Mutations in a minibinder against a Chitinophagaceae TPM domain-containing protein

The target was a TPM domain-containing protein from Chitinophagaceae.

Target sequence: MLNIFTRKPPQFFSVEQQNEIVAAIQQAEKTTSGEIRLYVESRCKYVDAIDRAKEIFEKLQMHQTAQRNGVLVYVAMKDRQTAIFADSGIYNHVEDSYWTNKVKRMIAHFNRNNYAEGIVQVILEIGDTLSHAFPYDAATDKNELPDDIAYGR

Starting binder sequence: MEREIRLRDGSRLQLIEAEDADGRVEMDIFYLEANSGIVGFLETVRGEDPEATRALGEAALEEVAERRN

Structure prediction before any mutation:
């Protein structure tokens, strides 16, 4: 059960940008029992990022949280493709426009080549939302954080 | 502006007006899957001017809807 998607960080982030993204994930997860994962790769293997995000969500076994409160942020850097997959426990806590807004804001940043900033802002906003719906539970936190950033090729 | 088409399976397509890096009008198409939390970006459409761009965006939305129904 080797997870090849987490082997190396992509060459598209500077060390400082990577540190900012990791810090954002860690900050968001300090306040919630929800799990946030970022998966980044160079190009999307599928026609649609939505189909790729479904595959990654399943391969990372993100349905296994007790409260169904995992969120995957998927980015294909060179293809400027993105999707957000929020599990069923989260979906009911916000309006549909919430997720469209997050994807739209990421695309606006990507069009300006501000990938790291767009990712950081969206992760922090999702973390804030999760903190209200799924407050941090110290008893379960460490077992739900296998990786801060998941990478493809 | 915003436009929405609901697909047979309950999923939705949204057409949203935005600006590119140069400040030009573009139309973005998003997909929201029914009974799930999956939202994705599908494509951006641009024409020669804002009116053409909006018209092409609406045509693209209809085409995507036909393809996904």
């Amino acid at each position: 059960m080797l997870n090849i998607f987490t082997r190396k960080p992509p060459q598209f982030f500077s060390v400082e940008q990577q540190n900012e993204i990791v810090a954002a994930i860690q900050q968001a997860e300090k306040t919630t029992s929800g799990e946030i994962r970022l998966y980044v790769e160079s190009r999307c293997k599928y026609v649609d990022a939505i189909d790729r995000a479904k595959e990654i969500f399943e391969k990372l076994q993100m349905h296994q949280t007790a409260q169904r409160n995992g969120v995957l942020v998927y980015v294909a850097m060179k293809d400027r493709q993105t999707a957000i997959f929020a599990d069923s426990g989260i979906y009911n806590h916000v309006e549909d426009s919430y997720w469209t807004n997050k994807v739209k804001r990421m695309i606006a940043h990507f069009n300006r080549n501000n990938y790291a900033e767009g990712i950081v802002q969206v992760i922090l906003e999702i973390g804030d939302t999760l903190s209200h719906a799924f407050p941090y539970d110290a008893a379960t936190d460490k077992n739900e954080l296998p990786d801060d950033i998941a990478y493809g090729r | 502006m915003e436009r929405e088409i609901r697909l047979r399976d309950g999923s939705r397509l949204q057409l949203i007006e935005a600006e590119d890096a140069d400040g030009r009008v573009e139309m973005d198409i998003f997909y929201l899957e029914a009974n799930s939390g999956i939202v994705g970006f599908l494509e951006t459409v641009r024409g020669e001017d804002p009116e053409a761009t909006r018209a092409l965006g609406e045509a693209a939305l209809e085409e995507v809807a036909e393809r996904r129904n």

Every structure and binding outcome here was computed as a prediction, and none was measured.

1. With p.Gly37Tyr + p.Val39Met, the modelled interface was likely worse than that of the starting design. The binder's Gly37, in a loop, and Val39, on its fourth strand, had formed backbone hydrogen bonds with target Ala86 and Ile84, and Val39 had rested against target Trp99 and Val103. The variant could not be placed reliably. Larger side chains may have crowded the paired backbones, but the two effects could not be separated.

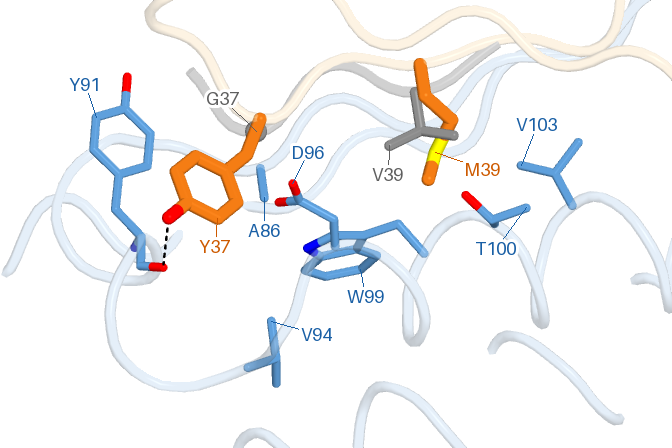
Close-up of p.Gly37Tyr + p.Val39Met, with old side chains gray, new ones orange, and target residues including Ala86, Trp99 and Val103 blue. Here and below, any dashes link polar atoms that lie close in one sampled model; the description keeps to bonds found in a majority of the models.

2. What p.Glu33Asp + p.Gly40Tyr did was sharply reduce predicted binding relative to the starting design. The binder's loop residue Glu33 had formed a salt bridge with target Lys54, while Gly40, on the fourth strand, had grazed target Ile50, Thr82, Ala83 and Val103. No dependable arrangement emerged for the variant. Aspartate has less reach than glutamate and tyrosine needs much more room than glycine, so either could have contributed.

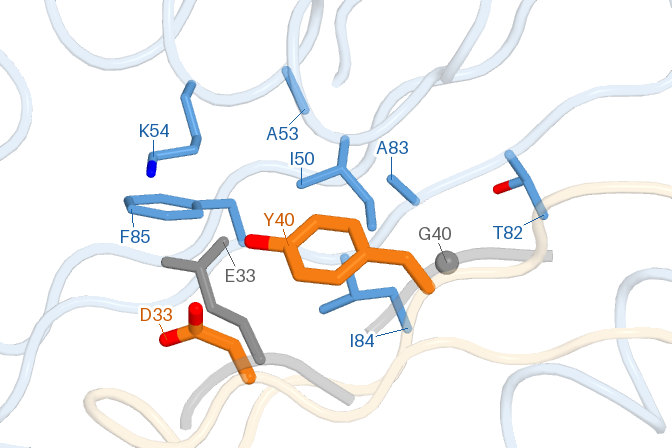
The p.Glu33Asp + p.Gly40Tyr sites with target Ile50, Lys54, Thr82 and Ala83.

3. The p.Phe41Met variant was predicted to bind about as well as the starting design, which was retained. Methionine preserved this fourth-strand residue's backbone hydrogen bond with target Thr82 and its packing against target Ile107, suggesting that a flexible hydrophobic chain could stand in for the ring. Elsewhere, binder Phe30 lost contact with target Thr100, and binder Arg46 approached the like charge of target Arg80.

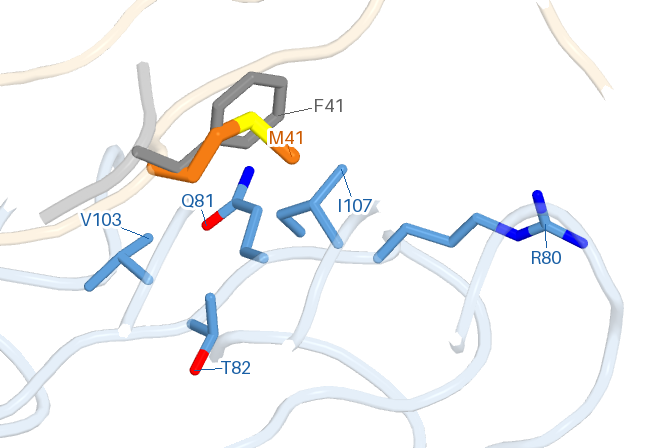
The p.Phe41Met site beside target Gln81, Thr82 and Ile107.

4. For p.Ile38Glu + p.Val39Pro, the computed interface was likely poorer than the starting one. On the binder's fourth strand, Ile38 had lain against target Ile50, Lys54 and Phe85, and Val39 had paired with the backbone of target Ile84. The variant's placement was uncertain, but glutamate would bring charge to a largely hydrophobic patch, and proline lacks the amide hydrogen used in strand pairing.

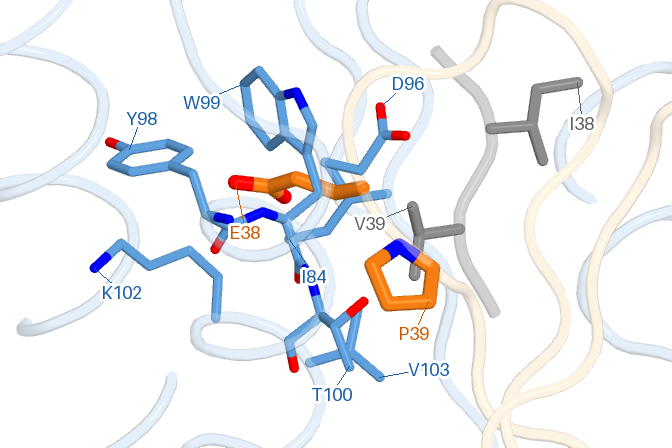
The p.Ile38Glu + p.Val39Pro variant laid onto the earlier design's pose, near target Ile84, Trp99 and Val103.

5. The p.Tyr31Val mutation left predicted binding essentially as it was, and the starting design remained the best so far. Both side chains reached target Ile50 from the binder's third strand. A modest hydrophobic group apparently sufficed there, with little added by the tyrosine ring or hydroxyl.

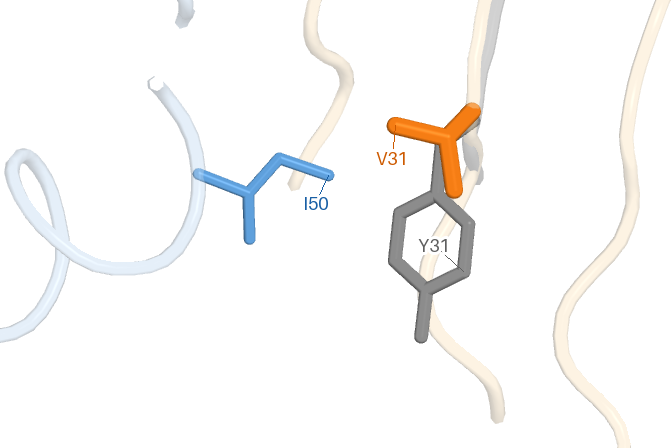
The p.Tyr31Val site next to target Ile50.

6. The p.Val39Ala variant was predicted to be a far stronger binder than the starting design and was carried forward. Alanine kept the backbone hydrogen bond with target Ile84 and the contact with Trp99, but leaned on target Thr100 in place of Val103. Binder Gln14 gained a hydrogen bond to target Lys104, and binder Phe30 exchanged target Thr100 for Ile107, while binder Arg12 lost its packing and salt bridge with target Asp96. The smaller side chain probably let the binder settle more comfortably against the target helix.

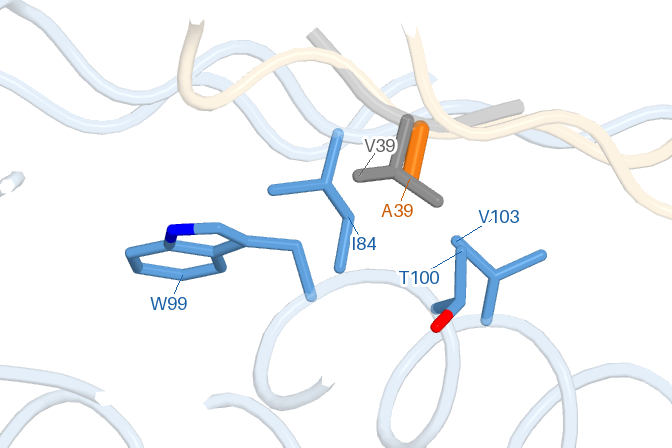
The p.Val39Ala site among target Ile84, Trp99, Thr100 and Val103.

7. With p.Gly40Phe, the modelled interface was likely far worse than that of the best design so far. Binder Gly40 had only brushed target Ile50, Thr82, Ala83 and Val103, and the variant had no reliable binding geometry. As with the earlier variant containing tyrosine here, the result suggested that glycine's sparse contacts marked a close approach with no room for a ring.

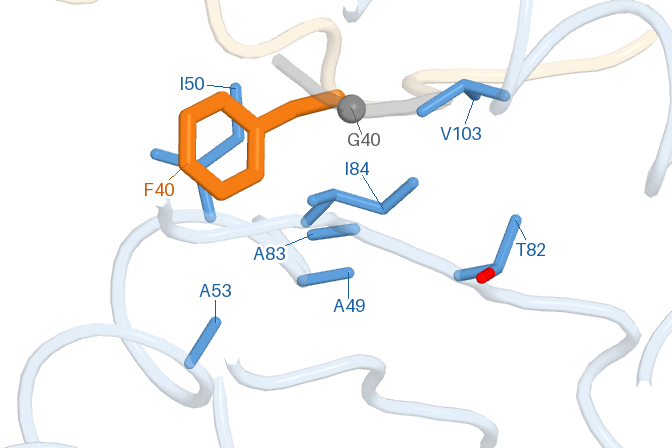
The p.Gly40Phe variant laid onto the earlier design's pose, with target Ile50, Thr82, Ala83 and Val103.

8. In effect, p.Glu26Val left predicted binding unchanged from the best design so far, and it was not kept. On the binder's third strand, Glu26 had made a salt bridge with target Arg80 and a hydrogen bond to target Asn111, whereas valine only skimmed Asn111. Those polar interactions seemed to be worth little overall, perhaps because water competed for them.

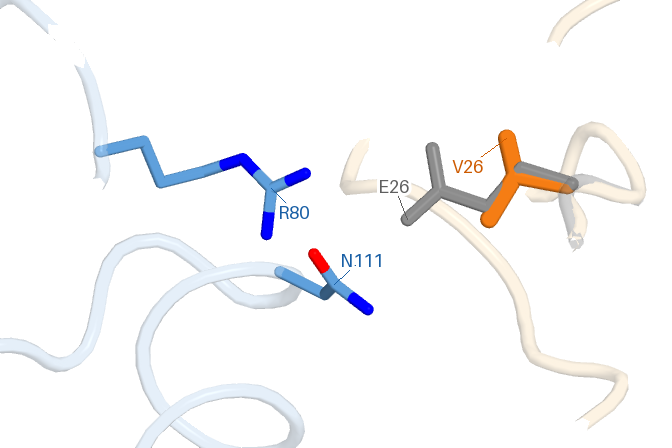
The p.Glu26Val site with target Arg80 and Asn111.

9. The p.Phe41Trp variant was predicted to be a much weaker binder than the best design so far. Tryptophan retained the packing against target Gln81 and Ile107 and the backbone bond with Thr82, but neighbouring binder Leu42 lost its backbone hydrogen bond to target Gln81. Since methionine had been tolerated in the starting design, the bulkier indole may have strained this end of the strand.

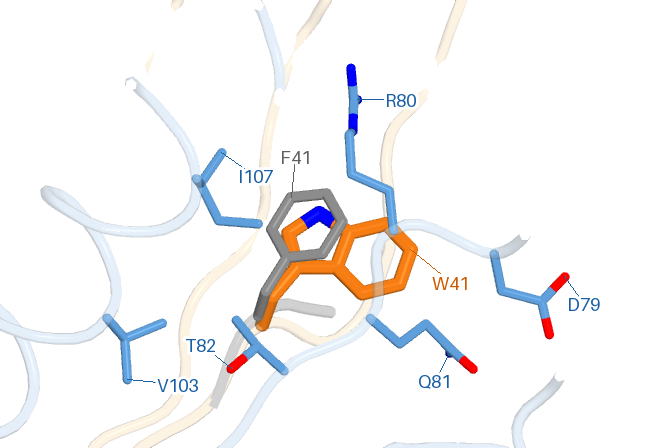
The p.Phe41Trp site near target Arg80, Gln81, Thr82 and Ile107.

10. For p.Ile38Glu alone, the computed interface was likely worse than that of the best design so far. Glutamate still touched target Ile50 and Phe85 but no longer packed against Lys54, which also lost its salt bridge with binder Glu33. New salt bridges from binder Arg67 and Arg68 to target Asp48 and Asp51, respectively, did not compensate. Placing a carboxylate against hydrophobic residues was the probable cost.

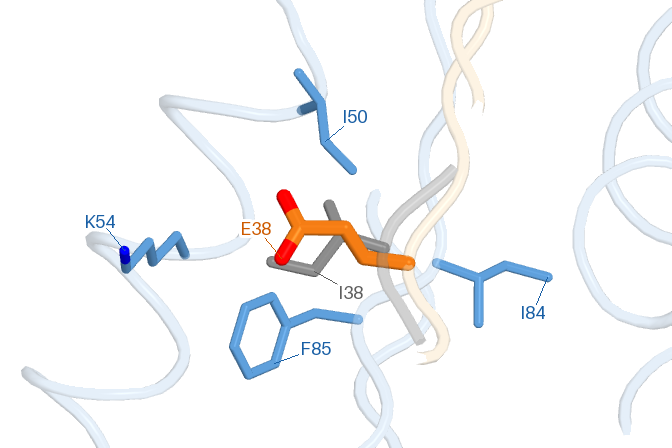
The p.Ile38Glu site with target Ile50, Lys54 and Phe85.

11. What p.Gly37Ile did was greatly reduce predicted binding relative to the best design so far. Isoleucine kept the backbone bond with target Ala86 and added packing against target Tyr91 and Trp99. Further along, binder Leu42 gained contact with target Ile50 but lost its backbone hydrogen bond to Gln81. The added contacts were a poor guide here, possibly because the loop needed a conformation that suits glycine better than a branched residue.

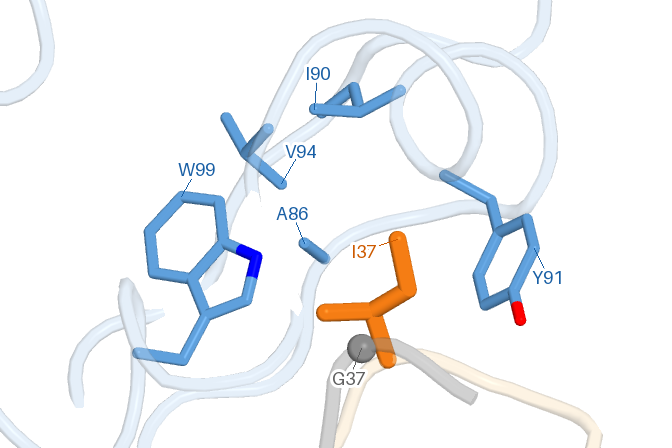
The p.Gly37Ile site beside target Ala86, Tyr91 and Trp99.

12. The p.Phe30Val variant was expected to bind more weakly than the best design so far. From the binder's third strand, Phe30 had spanned Val103, Lys104 and Ile107 on the target helix, while valine reached only Thr100 and Val103. The lost hydrophobic coverage apparently outweighed renewed contacts with target Asp96, namely a salt bridge from binder Arg12 and packing from binder Leu32.

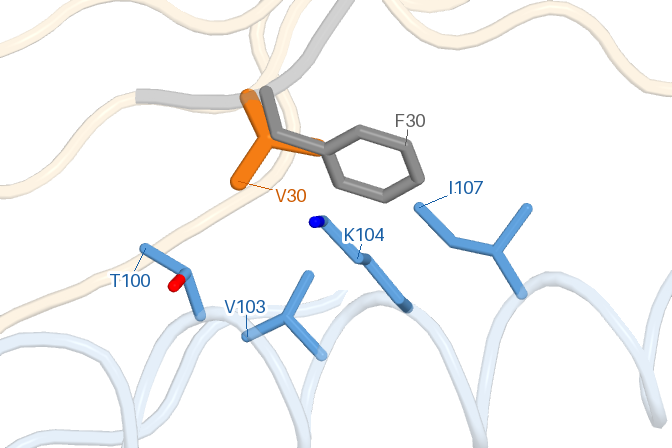
The p.Phe30Val site with target Thr100, Val103, Lys104 and Ile107.

13. With p.Gln14Asp, the modelled interface was likely better than that of the best design so far, and the mutation was kept alongside p.Val39Ala. On the binder's second strand, glutamine's hydrogen bond to target Lys104 gave way to packing and a salt bridge with the same lysine. Binder Arg12 also gained a hydrogen bond to target Thr100. Giving the lysine an oppositely charged partner plausibly explained the gain.

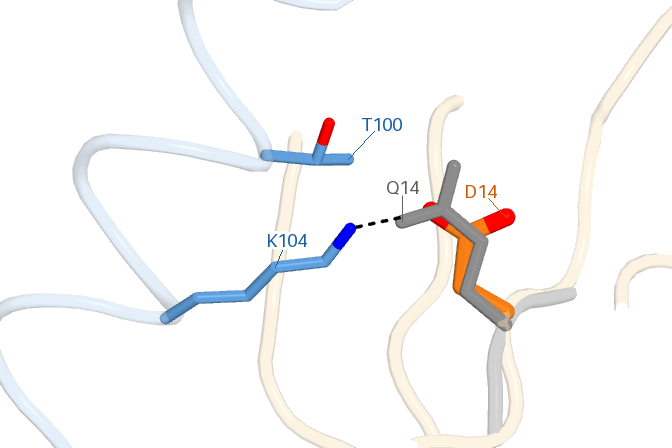
The p.Gln14Asp site near target Thr100 and Lys104.

14. Together, p.Ala18Asp + p.Glu26Ile boosted predicted binding over the best design so far, and both were carried forward. On the binder's second strand, Ala18 had scarcely reached target Asn111, whereas aspartate hydrogen-bonded to it and formed a salt bridge with target Arg112. Binder Ile26 packed against Asn111, giving up glutamate's polar links to that residue and target Arg80. Binder Asp28 gained a hydrogen bond to Asn111 as binder Glu19 lost its backbone bond there, and binder Leu42 left target Asp48. The neutral result for valine at position 26 hinted that Asp18 mattered more, but neither mutation was tested alone.

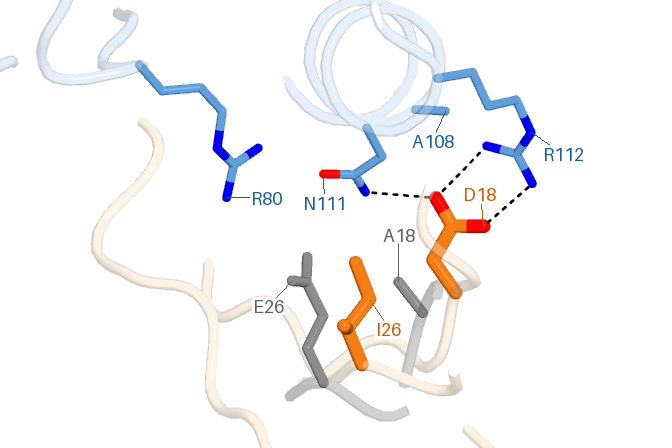
The p.Ala18Asp + p.Glu26Ile sites with target Arg80, Asn111 and Arg112.

15. The p.Asp28Leu + p.Gly37Ile variant was predicted to be a far weaker binder than the best design so far. Leucine, on the binder's third strand, made only glancing contact with target Ile107, and the hydrogen bonds from binder Asp28 and Asp18 to target Asn111 disappeared. Binder Ile37 kept the backbone bond with target Ala86 and lay against Phe85. New contacts from binder Leu42 and Arg67 to target Asp48, and from binder Arg68 to target Ile50, did not rescue the design. Ile37 had already been very costly alone, so leucine's share remained unclear.

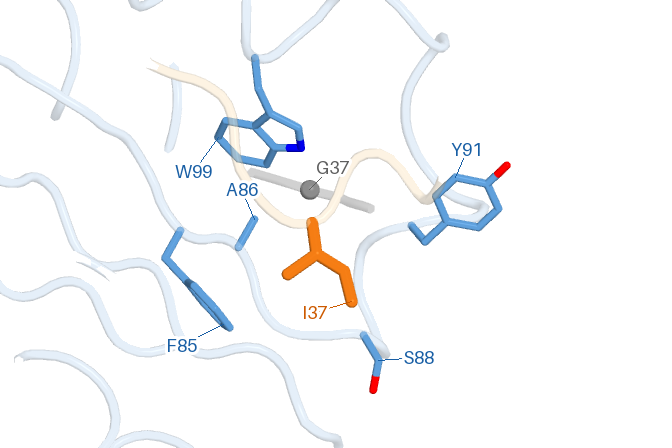
The p.Gly37Ile site among target Phe85, Ala86, Tyr91 and Trp99.

16. For p.Asp28His + p.Leu32His, the computed interface was likely worse than that of the best design so far. On the binder's third strand, His28 kept the hydrogen bond to target Asn111 and added packing against Ile107, while His32 rested on target Asp96, which leucine had only grazed. Binder Arg6 and Arg12 gained salt bridges with Asp96, and Arg12 traded its hydrogen bond to target Ser97 for packing. Binder Ile26 and Ala39 lost their packing against target Asn111 and Thr100, respectively. These mixed changes did not clearly explain the decline.

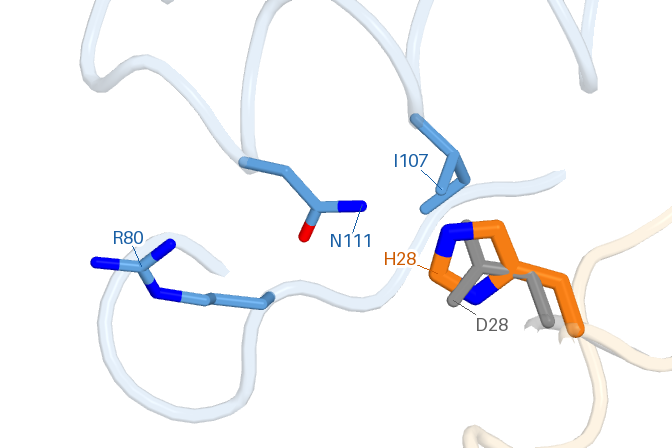
The p.Asp28His site with target Arg80, Ile107 and Asn111.

17. The p.Val64Ile mutation left predicted binding about level with the best design so far and was not kept. Neither side chain made persistent contact with the target from this position in the binder's helix, so the extra carbon presumably had little to act on.

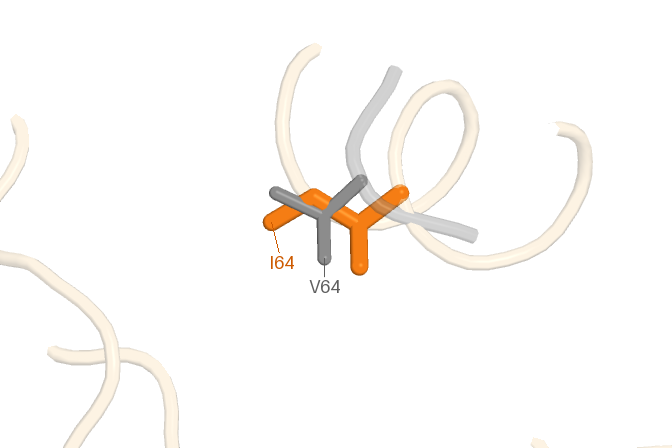
The p.Val64Ile site, with no target residue close enough to be drawn.

The best design overall was variant 14, carrying p.Gln14Asp + p.Ala18Asp + p.Glu26Ile + p.Val39Ala. It was predicted to bind far better than the starting design, and its interface was modelled with confidence.

Final binder sequence: MEREIRLRDGSRLDLIEDEDADGRVIMDIFYLEANSGIAGFLETVRGEDPEATRALGEAALEEVAERRN

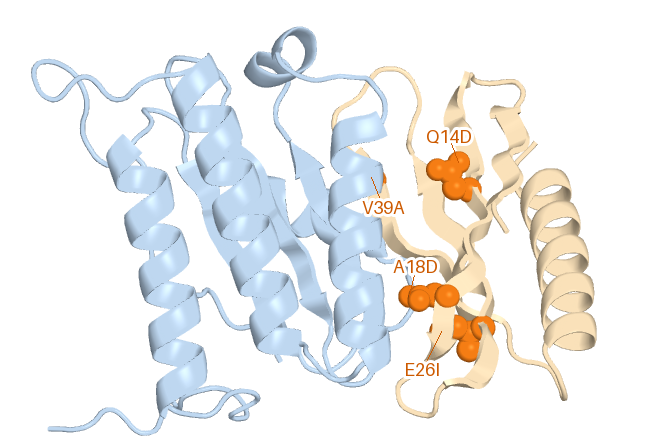
The whole final complex, with the target pale blue, the binder pale orange and side chains that differ from the start shown as orange spheres.

The predictions favored a binder whose residues 37, 39 and 41 paired backbone to backbone with target Ala86, Ile84 and Thr82. This stretch did best with glycine at binder positions 37 and 40 and alanine at 39. Hydrophobic side chains suited the positions around them: binder Ile38 against target Ile50 and Phe85, binder Phe30 across target Val103, Lys104 and Ile107, and phenylalanine or methionine at binder position 41 against Ile107. Binder positions 31 and 64 tolerated the hydrophobic replacements tried.

Along the target helix, the models favored acidic partners for basic residues, with binder Asp14 facing target Lys104 and binder Asp18 facing target Arg112. Asp18 was tested only together with binder Ile26, and both joined binder Asp28 around target Asn111. The predictions argued against bulky residues at binder positions 37 and 40, tryptophan at 41, glutamate at 38 and shrinking Phe30 to valine. Methionine or proline at 39 and replacements for Asp28 also fared poorly, though only in paired mutations. Overall, this target appeared to reward a close backbone fit and well-placed charges more than extra side-chain contacts.